# Fitting a Two-Helix Binder to a CBS Domain, Edit by Edit

A protein surface that mixes grease with charge is a hard thing to grip. The site here, on a CBS domain-containing protein from Magnetospirillum, has oily patches built from residues such as A30, V59, L62, L95, L121 and W126. Threaded among them are acids (E55, E67, D92, E129) and arginines (R56, R60, R104, R128). A binder has to fill the oily parts with side chains of the right size and meet each charge with its opposite, or at least not with its twin.

The target sequence is: MTVRSVLDAKTKGTGEVVSIRPDALVTEAAQLLARHRIGAVPVIEAGHLVGILSERDIVRALAHSPESLGKTRVRALMTPEVFVARETDALDAVLELMSTKRIRHLPVVDRDGVVIGIVTLGDVAWARERELES

The binder is a small protein that meets this surface with two helices. Helix 1 carries many charged residues, and helix 2 brings several oily ones. The starting sequence is: MDERERRREREERELEEERAFLLEDLEENREIFEKLKDDIRRNGGNRKMGRKFLKVILKLLRSKKAEIFELDGFLRRRRRQ

This is the structural model for those sequences.
């Protein structure tokens, strides 16, 4: 089983990647996460992955400095050094990477380096369940 | 124990850890939500912006609860097999 099969099960074949620019406001990112019911969003600038921003990052920032969050840009809060998976990676290798690096949201790139999605441990569970149904 | 069974056990352990993390995160977010709600009720700061944040946080809490429920369902089904 590959990461691609997990993404295909997750997106139901729509193929649209939810992302945000580093110059966007963090409040915009929070609304995007809530609207799409996702825990993290890749940060993309000029087609390149430059970071990741999670719900946890936003909520913790709100708890610390709610007054300044309304002016905070995604670039200021995102994690800029991001591990990625490739769509062809074996699922076992990805799970081990996420476990050892304590990654909860792992962006996935295609052979050209373009972000095609994000994988979570919950996504793995869902993909395995779909496999058993067939 | 063969490799497929070791892999399944590792996956279950990782998913149990993820469930525990999500539950802790949910509790933390709920506490932040209650604090923000209290701050808005006391009429401090920007009430309109505060209400927008409350709505967003509430949606995120619901989404996290749904994620936990799905993970619980998966883990229960694997234990029966």
């Amino acid at each position: 089983m590959t990461v691609r099969s997990v993404l295909d099960a997750k997106t139901k074949g729509t193929g649209e990647v939810v992302s945000i620019r580093p110059d966007a406001l963090v409040t915009e990112a929070a609304q995007l996460l809530a609207r799409h019911r996702i825990g993290a969003v890749p940060v993309i600038e000029a087609g390149h992955l430059v970071g990741i921003l999670s719900e946890r990052d936003i909520v913790r920032a709100l708890a610390h400095s709610p007054e300044s969050l309304g002016k905070t840009r995604v670039r200021a809060l995102m994690t800029p050094e991001v591990f990625v998976a490739r769509e062809t990676d074996a699922l076992d290798a990805v799970l081990e990477l996420m476990s050892t690096k304590r990654i909860r949201h792992l962006p996935v790139v295609d052979r050209d380096g373009v972000v095609i999605g994000i994988v979570t441990l919950g996504d793995v569970a869902w993909a395995r369940e779909r496999e058993l149904e067939s | 124990m063969d490799e497929r069974e070791r892999r399944r056990e590792r996956e279950e352990r990782e998913l149990e850890e993820e469930r525990a993390f999500l539950l802790e995160d949910l509790e933390e977010n709920r506490e932040i939500f209650e604090k923000l709600k209290d701050d808005i009720r006391r009429n401090g700061g920007n009430r309109k912006m505060g209400r927008k944040f409350l709505k967003v946080i509430l949606k995120l809490l619901r989404s996290k609860k749904a994620e936990i429920f799905e993970l619980d369902g998966f883990l229960r089904r694997r234990r029966r097999q």

Every structure and every verdict below was computed, and nothing was measured at the bench. Each round tried one or more edits on the parent sequence, meaning the best design so far.

## 1. Positions 7 and 63

The edits were R to I at position 7, early in helix 1, and S to T at position 63, late in helix 2. Their predicted effect together was favorable for binding, and both were carried into the parent sequence.

This came despite a loss. The binder's R7 had formed a salt bridge with the target's D92, while I7 only grazed R128. At the other site, S63 had made slight contact with R37, and T63 packed against R37 and I38. Threonine's extra methyl group may have helped there, but the two edits were not separated, and the contacts don't fully explain the gain.

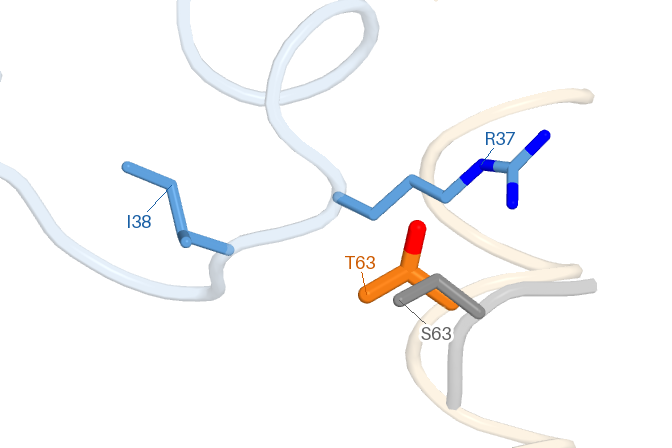
Close-up of S63T, with the old side chain in gray, the new one in orange and the target's R37 and I38 in blue. Only one of the repeated predictions is pictured each time, with dashes for its possible hydrogen bonds; some don't hold up in repeat predictions, and the text doesn't count them.

## 2. Positions 11, 18 and 29

Three edits fell along helix 1: E to Y at position 11, E to K at position 18 and N to W at position 29. Relative to the parent sequence, this trio probably binds far worse, according to the prediction.

In the parent, E11 paired with R128 and packed on L95, though it also sat near the like-charged D92. E18 formed a salt bridge with R104, and N29 hydrogen-bonded to E55 and packed on V59. The edited binder gave no reliable predicted pose, so its new contacts can't be read. One plausible problem is K18, which would put a positive charge where the target already has R104. The blame can't be divided among the three.

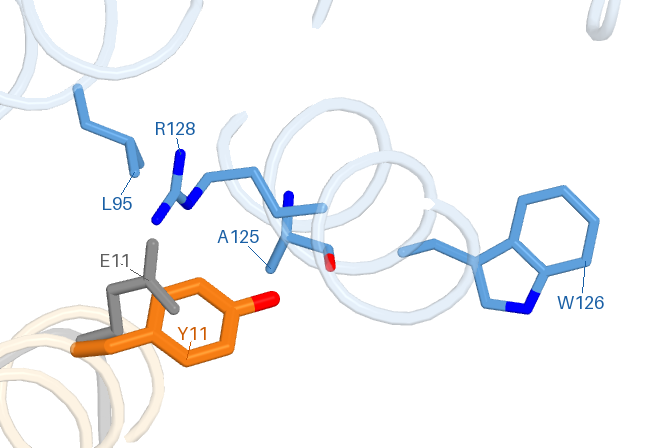
Close-up of E11Y, laid onto the earlier design's pose, with the target's L95, A125, W126 and R128.

## 3. Position 35

The edit was K to R at position 35, in helix 1. Carrying it, the binder was predicted to bind about as well as the parent sequence.

K35 had no lasting contact with the target, and R35 managed only a light touch on A63. Elsewhere, E11 no longer packed on R128. Swapping one positive side chain for another at a spot with so little contact probably changes little.

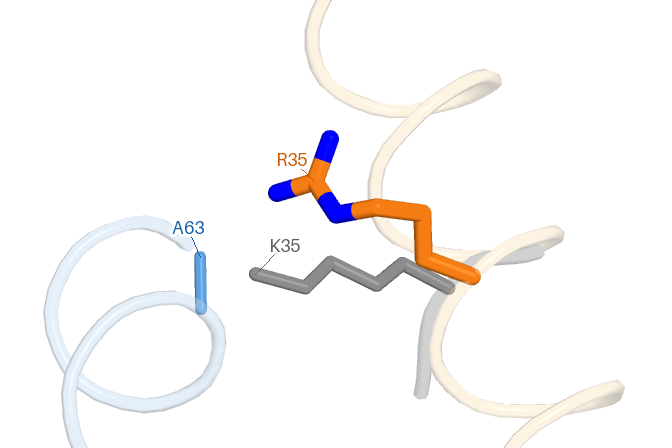
Close-up of K35R, with the target's A63.

## 4. Positions 10 and 21

Here R became P at position 10 and F became M at position 21, both in helix 1. With these edits, the overall complex seems much more loosely bound in the model.

R10 had made slight contact with E96, and P10 made no steady contact. F21 had packed on R56 and R104, while M21 kept only R104. Some neighbors looked better off: D25 gained a salt bridge with R104 and was no longer close to the like-charged E55, and E28 packed on R60. The contacts alone therefore don't account for so large a drop. Proline tends to disrupt helices, which makes it a reasonable suspect, but F21M was never tested apart from it.

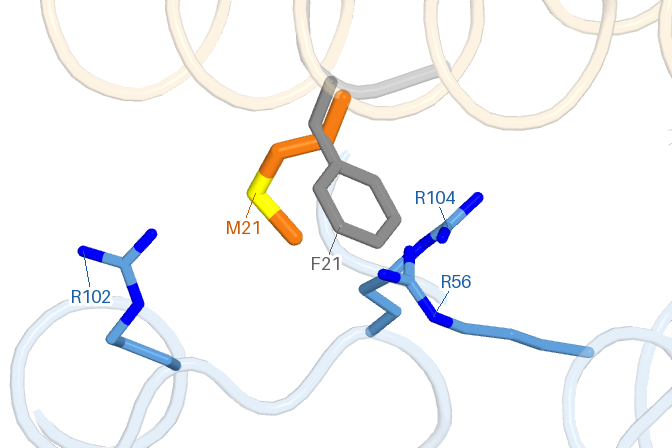
Close-up of F21M, with the target's R56, R102 and R104.

## 5. Positions 10 and 77

This round set R to N at position 10 and R to M at position 77, near the end of helix 2. With both in place, the binder appears to match the parent sequence, by prediction.

N10 lost the faint contact with E96. M77 did more than R77, which had merely brushed W126: it packed on both W126 and E129. Methionine is oily and flexible, so contact with a tryptophan is natural. The added packing may have been too small to matter, or the other edit may have offset it.

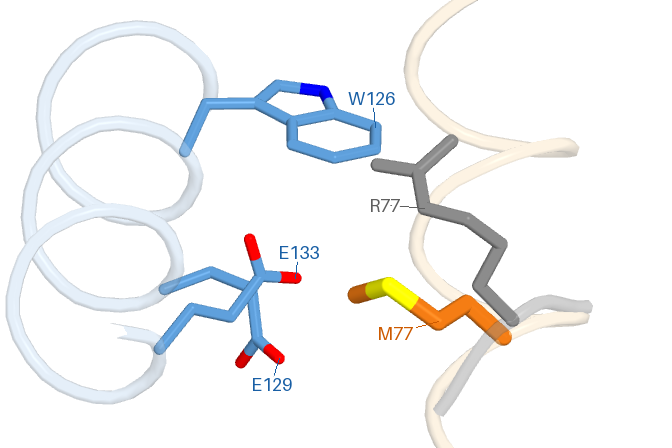
Close-up of R77M, with the target's W126, E129 and E133.

## 6. Position 56

The edit was V to W at position 56, in the middle of helix 2. Its predicted effect was strongly favorable for binding, and W56 joined the parent sequence.

V56 had packed on A30 and Q31. W56 packed on A30, E55, I58, V59 and L62, and its side chain formed a hydrogen bond to the backbone of A30. Nearby, L36 now packed on P66, and M49 packed on E67 and made a backbone hydrogen bond to it. There were costs too, as N29 lost its hydrogen bond to E55 and D25 its packing on R56. This was a single edit, so the gain belongs to it. The likely reason is that a large aromatic side chain covers far more of this oily patch than valine can.

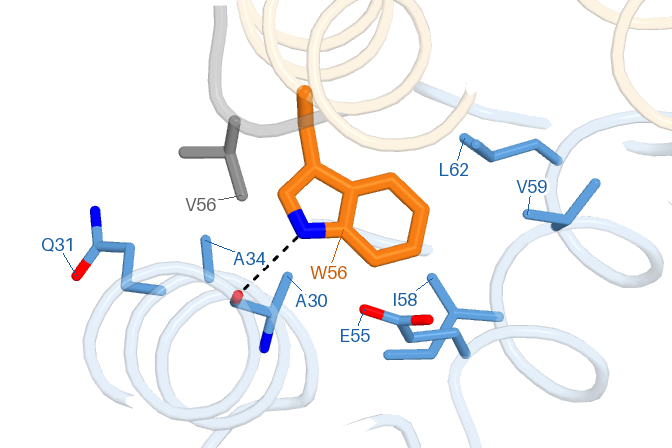
Close-up of V56W, with the target's A30, Q31, A34, E55, I58, V59 and L62.

## 7. Position 74

Next came F to V at position 74, toward the end of helix 2. Relative to the parent sequence, it probably binds about the same, in the model's view.

F74 had packed on A125 and E129, whereas V74 packed on W126. Both side chains are oily, and the smaller one still found an oily partner, which may be why the loss of the ring cost so little.

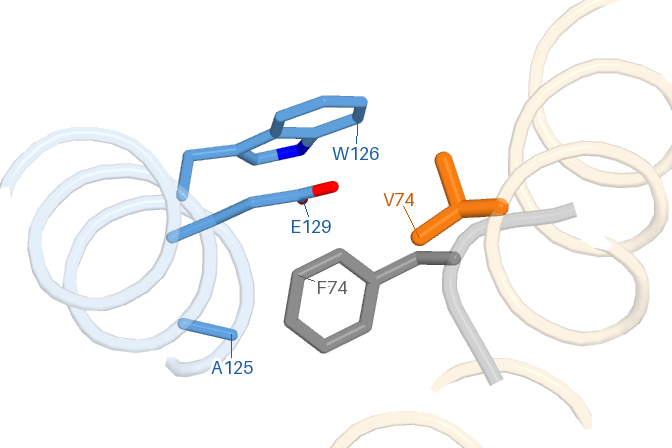
Close-up of F74V, with the target's A125, W126 and E129.

## 8. Positions 11, 15 and 25

Three helix 1 positions changed: E to Y at position 11, L to M at position 15 and D to L at position 25. Carrying them, the binder was predicted to bind far worse than the parent sequence.

Before the change, E11 paired with R128, L15 packed on A125 and D25 formed a salt bridge with R56. The model could not settle on a trustworthy pose for the edited binder. Leucine has no charge to offer R56, so losing that pairing may have hurt. Still, the three edits came together, and none can be singled out.

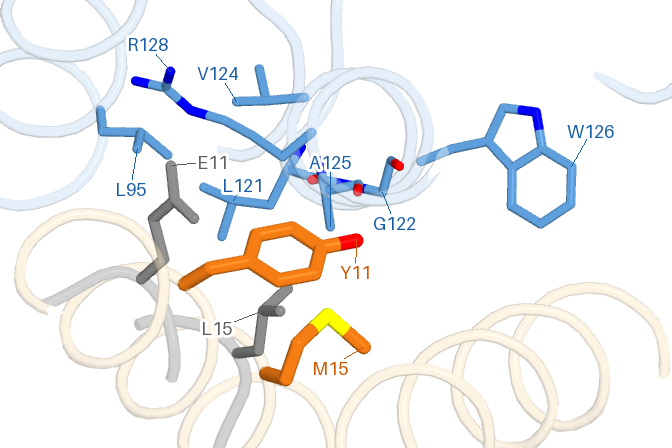
Close-up of E11Y and L15M, laid onto the earlier design's pose, with the target's L95, L121, G122, V124, A125, W126 and R128.

## 9. Position 53

The edit was F to Y at position 53, in helix 2. With it, the overall complex seems more loosely bound by prediction, a plain loss rather than a collapse.

F53 sat among T27, L62 and L69. Y53 kept the two leucines and picked up P66, but gave up T27. M49 also lost its packing on E67 and G70 and its backbone hydrogen bond to E67. Tyrosine differs from phenylalanine only by a hydroxyl, so the likely trouble is a polar group placed against an oily pocket.

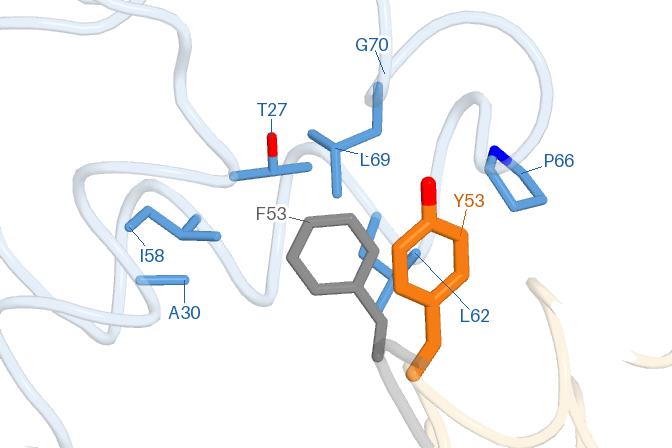
Close-up of F53Y, with the target's T27, A30, I58, L62, P66, L69 and G70.

## 10. Positions 14, 46 and 48

This set combined E to K at position 14 in helix 1, N to Q at position 46 in the loop and K to Q at position 48 at the start of helix 2. With all three in place, the binder appears to match the parent sequence in the prediction.

E14 had hydrogen-bonded to S99. K14 instead packed on L95 and S99 and formed a salt bridge with E96. Positions 46 and 48 made only slight contact with E67 before and after. Reversing the charge at position 14 was probably tolerated because the target has an acid within reach.

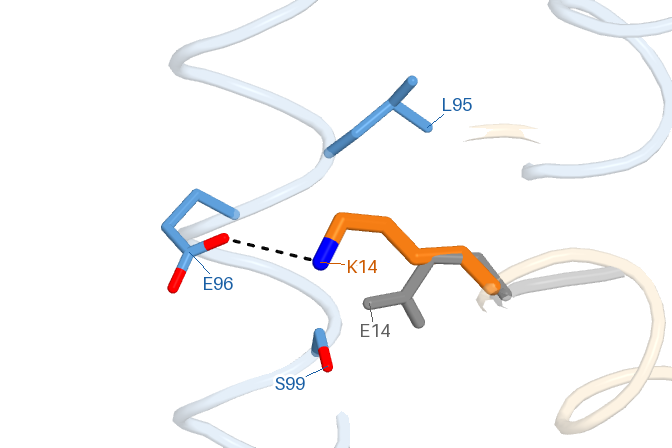
Close-up of E14K, with the target's L95, E96 and S99.

## 11. Positions 11, 29 and 64

The edits were E to S at position 11, N to Y at position 29 and K to H at position 64, the last of these in helix 2. Their joint predicted effect was favorable for binding, and all three entered the parent sequence.

S11 gave up E11's salt bridge with R128, along with its closeness to D92. It packed on R128 and E129 and hydrogen-bonded to E129. N29 had packed only on V59, while Y29 packed on R56 and V59, with a side-chain hydrogen bond to the backbone of R56. H64 barely reached E55. At the start of the helix, R4 hydrogen-bonded to the backbone of L132 and packed on it, as I7 also did. In exchange, E18 lost its salt bridge with R104 and its packing on L121, and F21 no longer packed on R56. Relief from the repulsion between E11 and D92 may have contributed, but the edits were not tested singly.

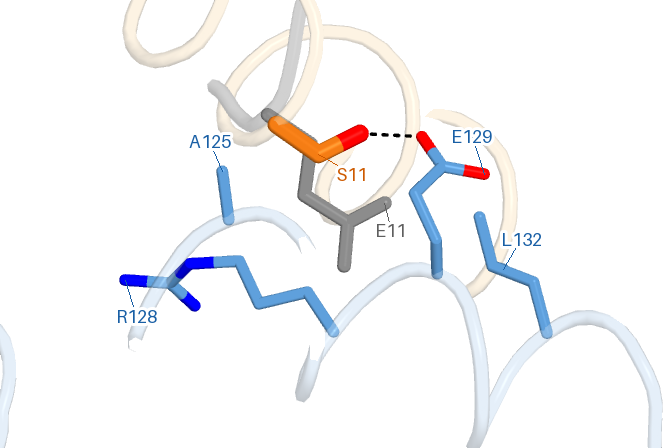
Close-up of E11S, with the old binder laid onto the new pose and the target's A125, R128, E129 and L132.

## 12. Position 74 again

F to V at position 74 was tried once more, now on the updated parent sequence. Relative to that parent, it probably binds about the same, the model suggests.

Phenylalanine and valine both packed on W126 and E129 here. Around them, E18 gained a hydrogen bond to the backbone of G122, F21 packed on L121 and E70 on W126, while S11 lost its packing on E129. The oily contact at position 74 seems not to depend on an aromatic ring.

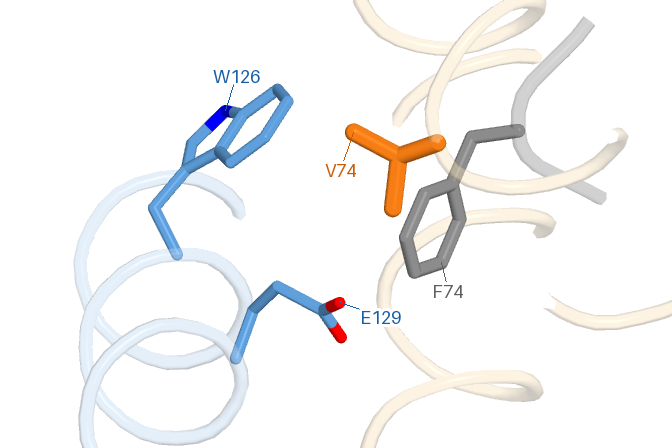
Close-up of F74V, with the target's W126 and E129.

## 13. Position 60

The edit was L to F at position 60, in helix 2, one turn beyond W56. Carrying it, the binder was predicted to bind far worse than the parent sequence.

L60 had packed only on E55, and F60 touched much more: A30, L33, A34, E55 and V59. W56 and K59 gained contacts as well. The losses came at the far end of the interface, where R4 let go of L132 and R10 lost both its salt bridge with D92 and its packing on R128. A count of neighbors would have favored this edit. Perhaps the bulkier ring crowds a tight spot and disturbs the fit elsewhere, though the contacts don't prove it.

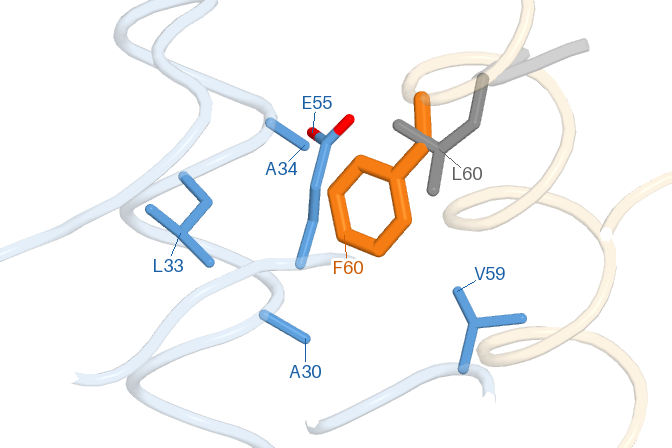
Close-up of L60F, with the target's A30, L33, A34, E55 and V59.

## 14. Positions 18 and 60

Here E became M at position 18, in helix 1, alongside L to F at position 60. With the pair, the overall complex seems much more loosely bound, as modelled.

E18 had packed on G122, and M18 found oilier company in M98 and L121, plus S99. F60 packed on E55 and V59. Once again R4 lost L132 and R10 lost its packing on R128, and S11 also came away from E129. L60F alone was already predicted to be very costly, so M18 evidently did not rescue it. Its own effect stays unknown.

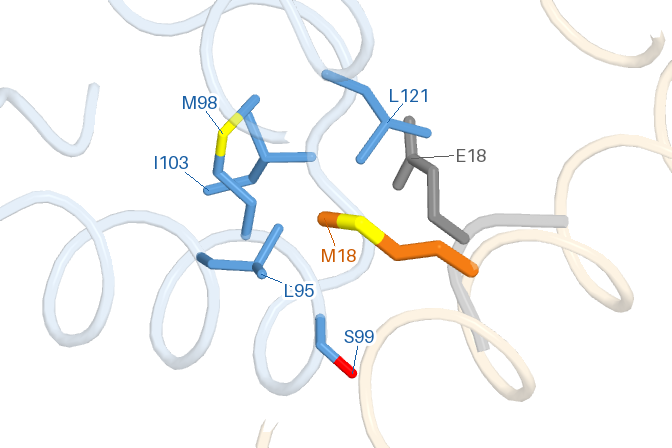
Close-up of E18M, with the old binder laid onto the new pose and the target's L95, M98, S99, I103 and L121.

## 15. Positions 21, 36 and 50

This round joined F to Y at position 21 and L to I at position 36, both in helix 1, with G to E at position 50 in helix 2. With these in place, the binder appears to match the parent sequence, by prediction.

Y21 packed on R104 just as F21 had. I36 moved its packing from P66 to L62. G50 had made a backbone hydrogen bond to E67, and E50 instead packed on P66 and E67, leaving two negative charges close together. R47 and M49 also lost their packing on E67, and F53 its packing on I58. That repulsion would be expected to cost something, and the contacts don't show what made up for it.

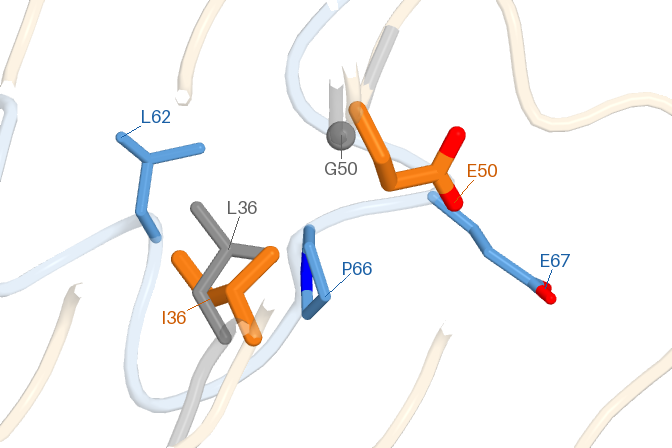
Close-up of G50E and L36I, with the target's L62, P66 and E67.

## 16. Positions 53 and 60

F to Y at position 53 was combined with L to F at position 60, both in helix 2. The predicted effect was strongly unfavorable for binding.

Y53 kept L62 and L69 but lost the T27 and I58 contacts of F53. F60 packed on A34, E55 and V59, and R10 again lost D92 and R128. Each edit had looked harmful alone, the first of them on an earlier parent, so a poor result for the pair is no surprise.

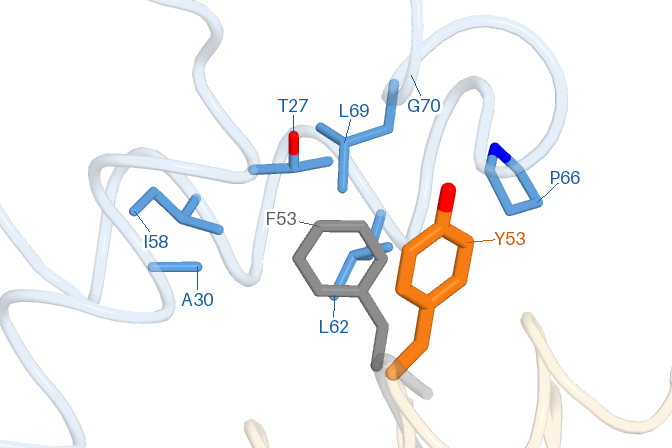
Close-up of F53Y, with the target's T27, A30, I58, L62, P66, L69 and G70.

## 17. Positions 19, 39 and 60

The edits were R to E at position 19 and D to L at position 39, both in helix 1, plus L to F at position 60. Relative to the parent sequence, this set probably binds far worse, the computation indicates.

Neither R19 nor D39 had a steady contact with the target, while L60 packed on E55. No dependable pose emerged for the edited binder, so its contacts say nothing useful. F60 is the likeliest culprit given its record alone, but the other two may have added to the harm.

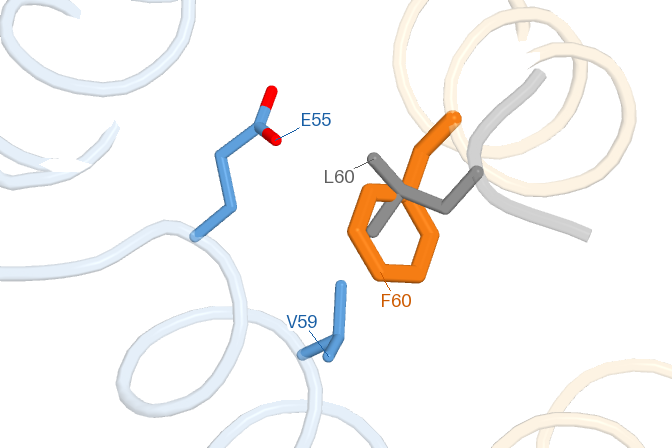
Close-up of L60F, with the target's E55 and V59.

## 18. Positions 32, 33 and 60

The last set was I to V at position 32 and F to H at position 33, in helix 1, with L to F at position 60. Carrying it, the binder was predicted to bind far worse than the parent sequence.

V32 kept the packing of I32 on V59 and A63 and added L62. Position 33 had no steady contact either way. K35 gained a hydrogen bond to the backbone of A63, but M49 lost E67, F53 lost I58 and W56 lost E55. The pattern fits a phenylalanine too large for position 60, with the effects of the other two edits hidden beneath it.

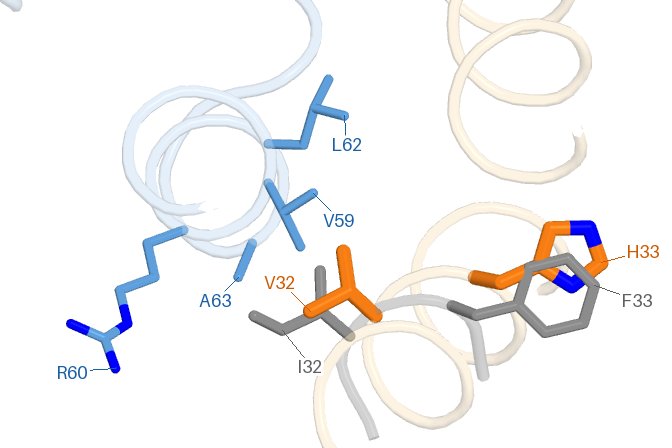
Close-up of I32V and F33H, with the target's V59, R60, L62 and A63.

## The best design

The overall best is the parent that emerged from round 11. It carries R7I, E11S, N29Y, V56W, S63T and K64H, and is predicted to bind far better than the starting design, with a confidently modelled interface. Its sequence is: MDERERIRERSERELEEERAFLLEDLEEYREIFEKLKDDIRRNGGNRKMGRKFLKWILKLLRTHKAEIFELDGFLRRRRRQ

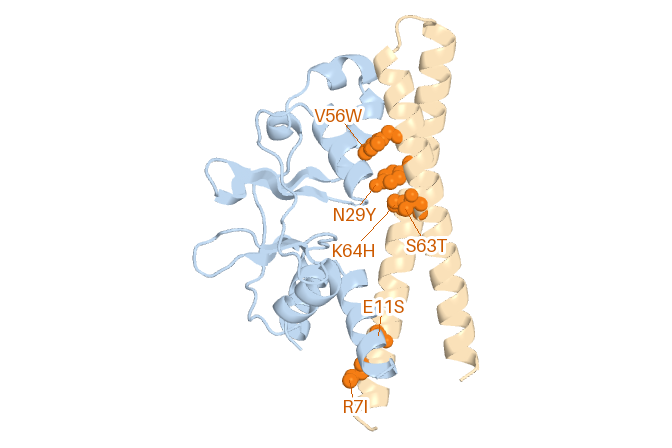
The whole final complex, with the target in pale blue, the binder in pale orange and the side chains that differ from the start as orange spheres.

## What this target wants from a binder

The predictions favor a helix 2 that fills the oily patch with side chains of carefully matched size. Position 56 wants a large aromatic: tryptophan covers A30, I58 and V59 and gave the clearest single gain. Position 53 wants phenylalanine against T27, I58, L62 and L69, without tyrosine's hydroxyl. Position 60 wants leucine, since phenylalanine did very badly alone and in every combination, even where it touched more of the target. Position 74 is more forgiving, and phenylalanine and valine did equally well beside W126 and E129.

Helix 1 appears to work by matching charge. In the final model, D25 pairs with R56 and R104, E28 with R60, R10 with D92 and E14 with R128. These pairings look worth keeping, though the evidence is soft: asparagine at position 10 and lysine at position 14 were each tolerated within a group of edits. Serine at position 11 and tyrosine at position 29 came with a gain, but only together and with H64. Tyrosine at position 11 appeared in two failed sets and tryptophan at position 29 in one, never alone.

What to avoid, then, is extra bulk at position 60, a polar group at position 53 and, more tentatively, proline within helix 1. A longer list of contacts is not enough, because the predictions favor side chains that fit without disturbing the rest of the interface.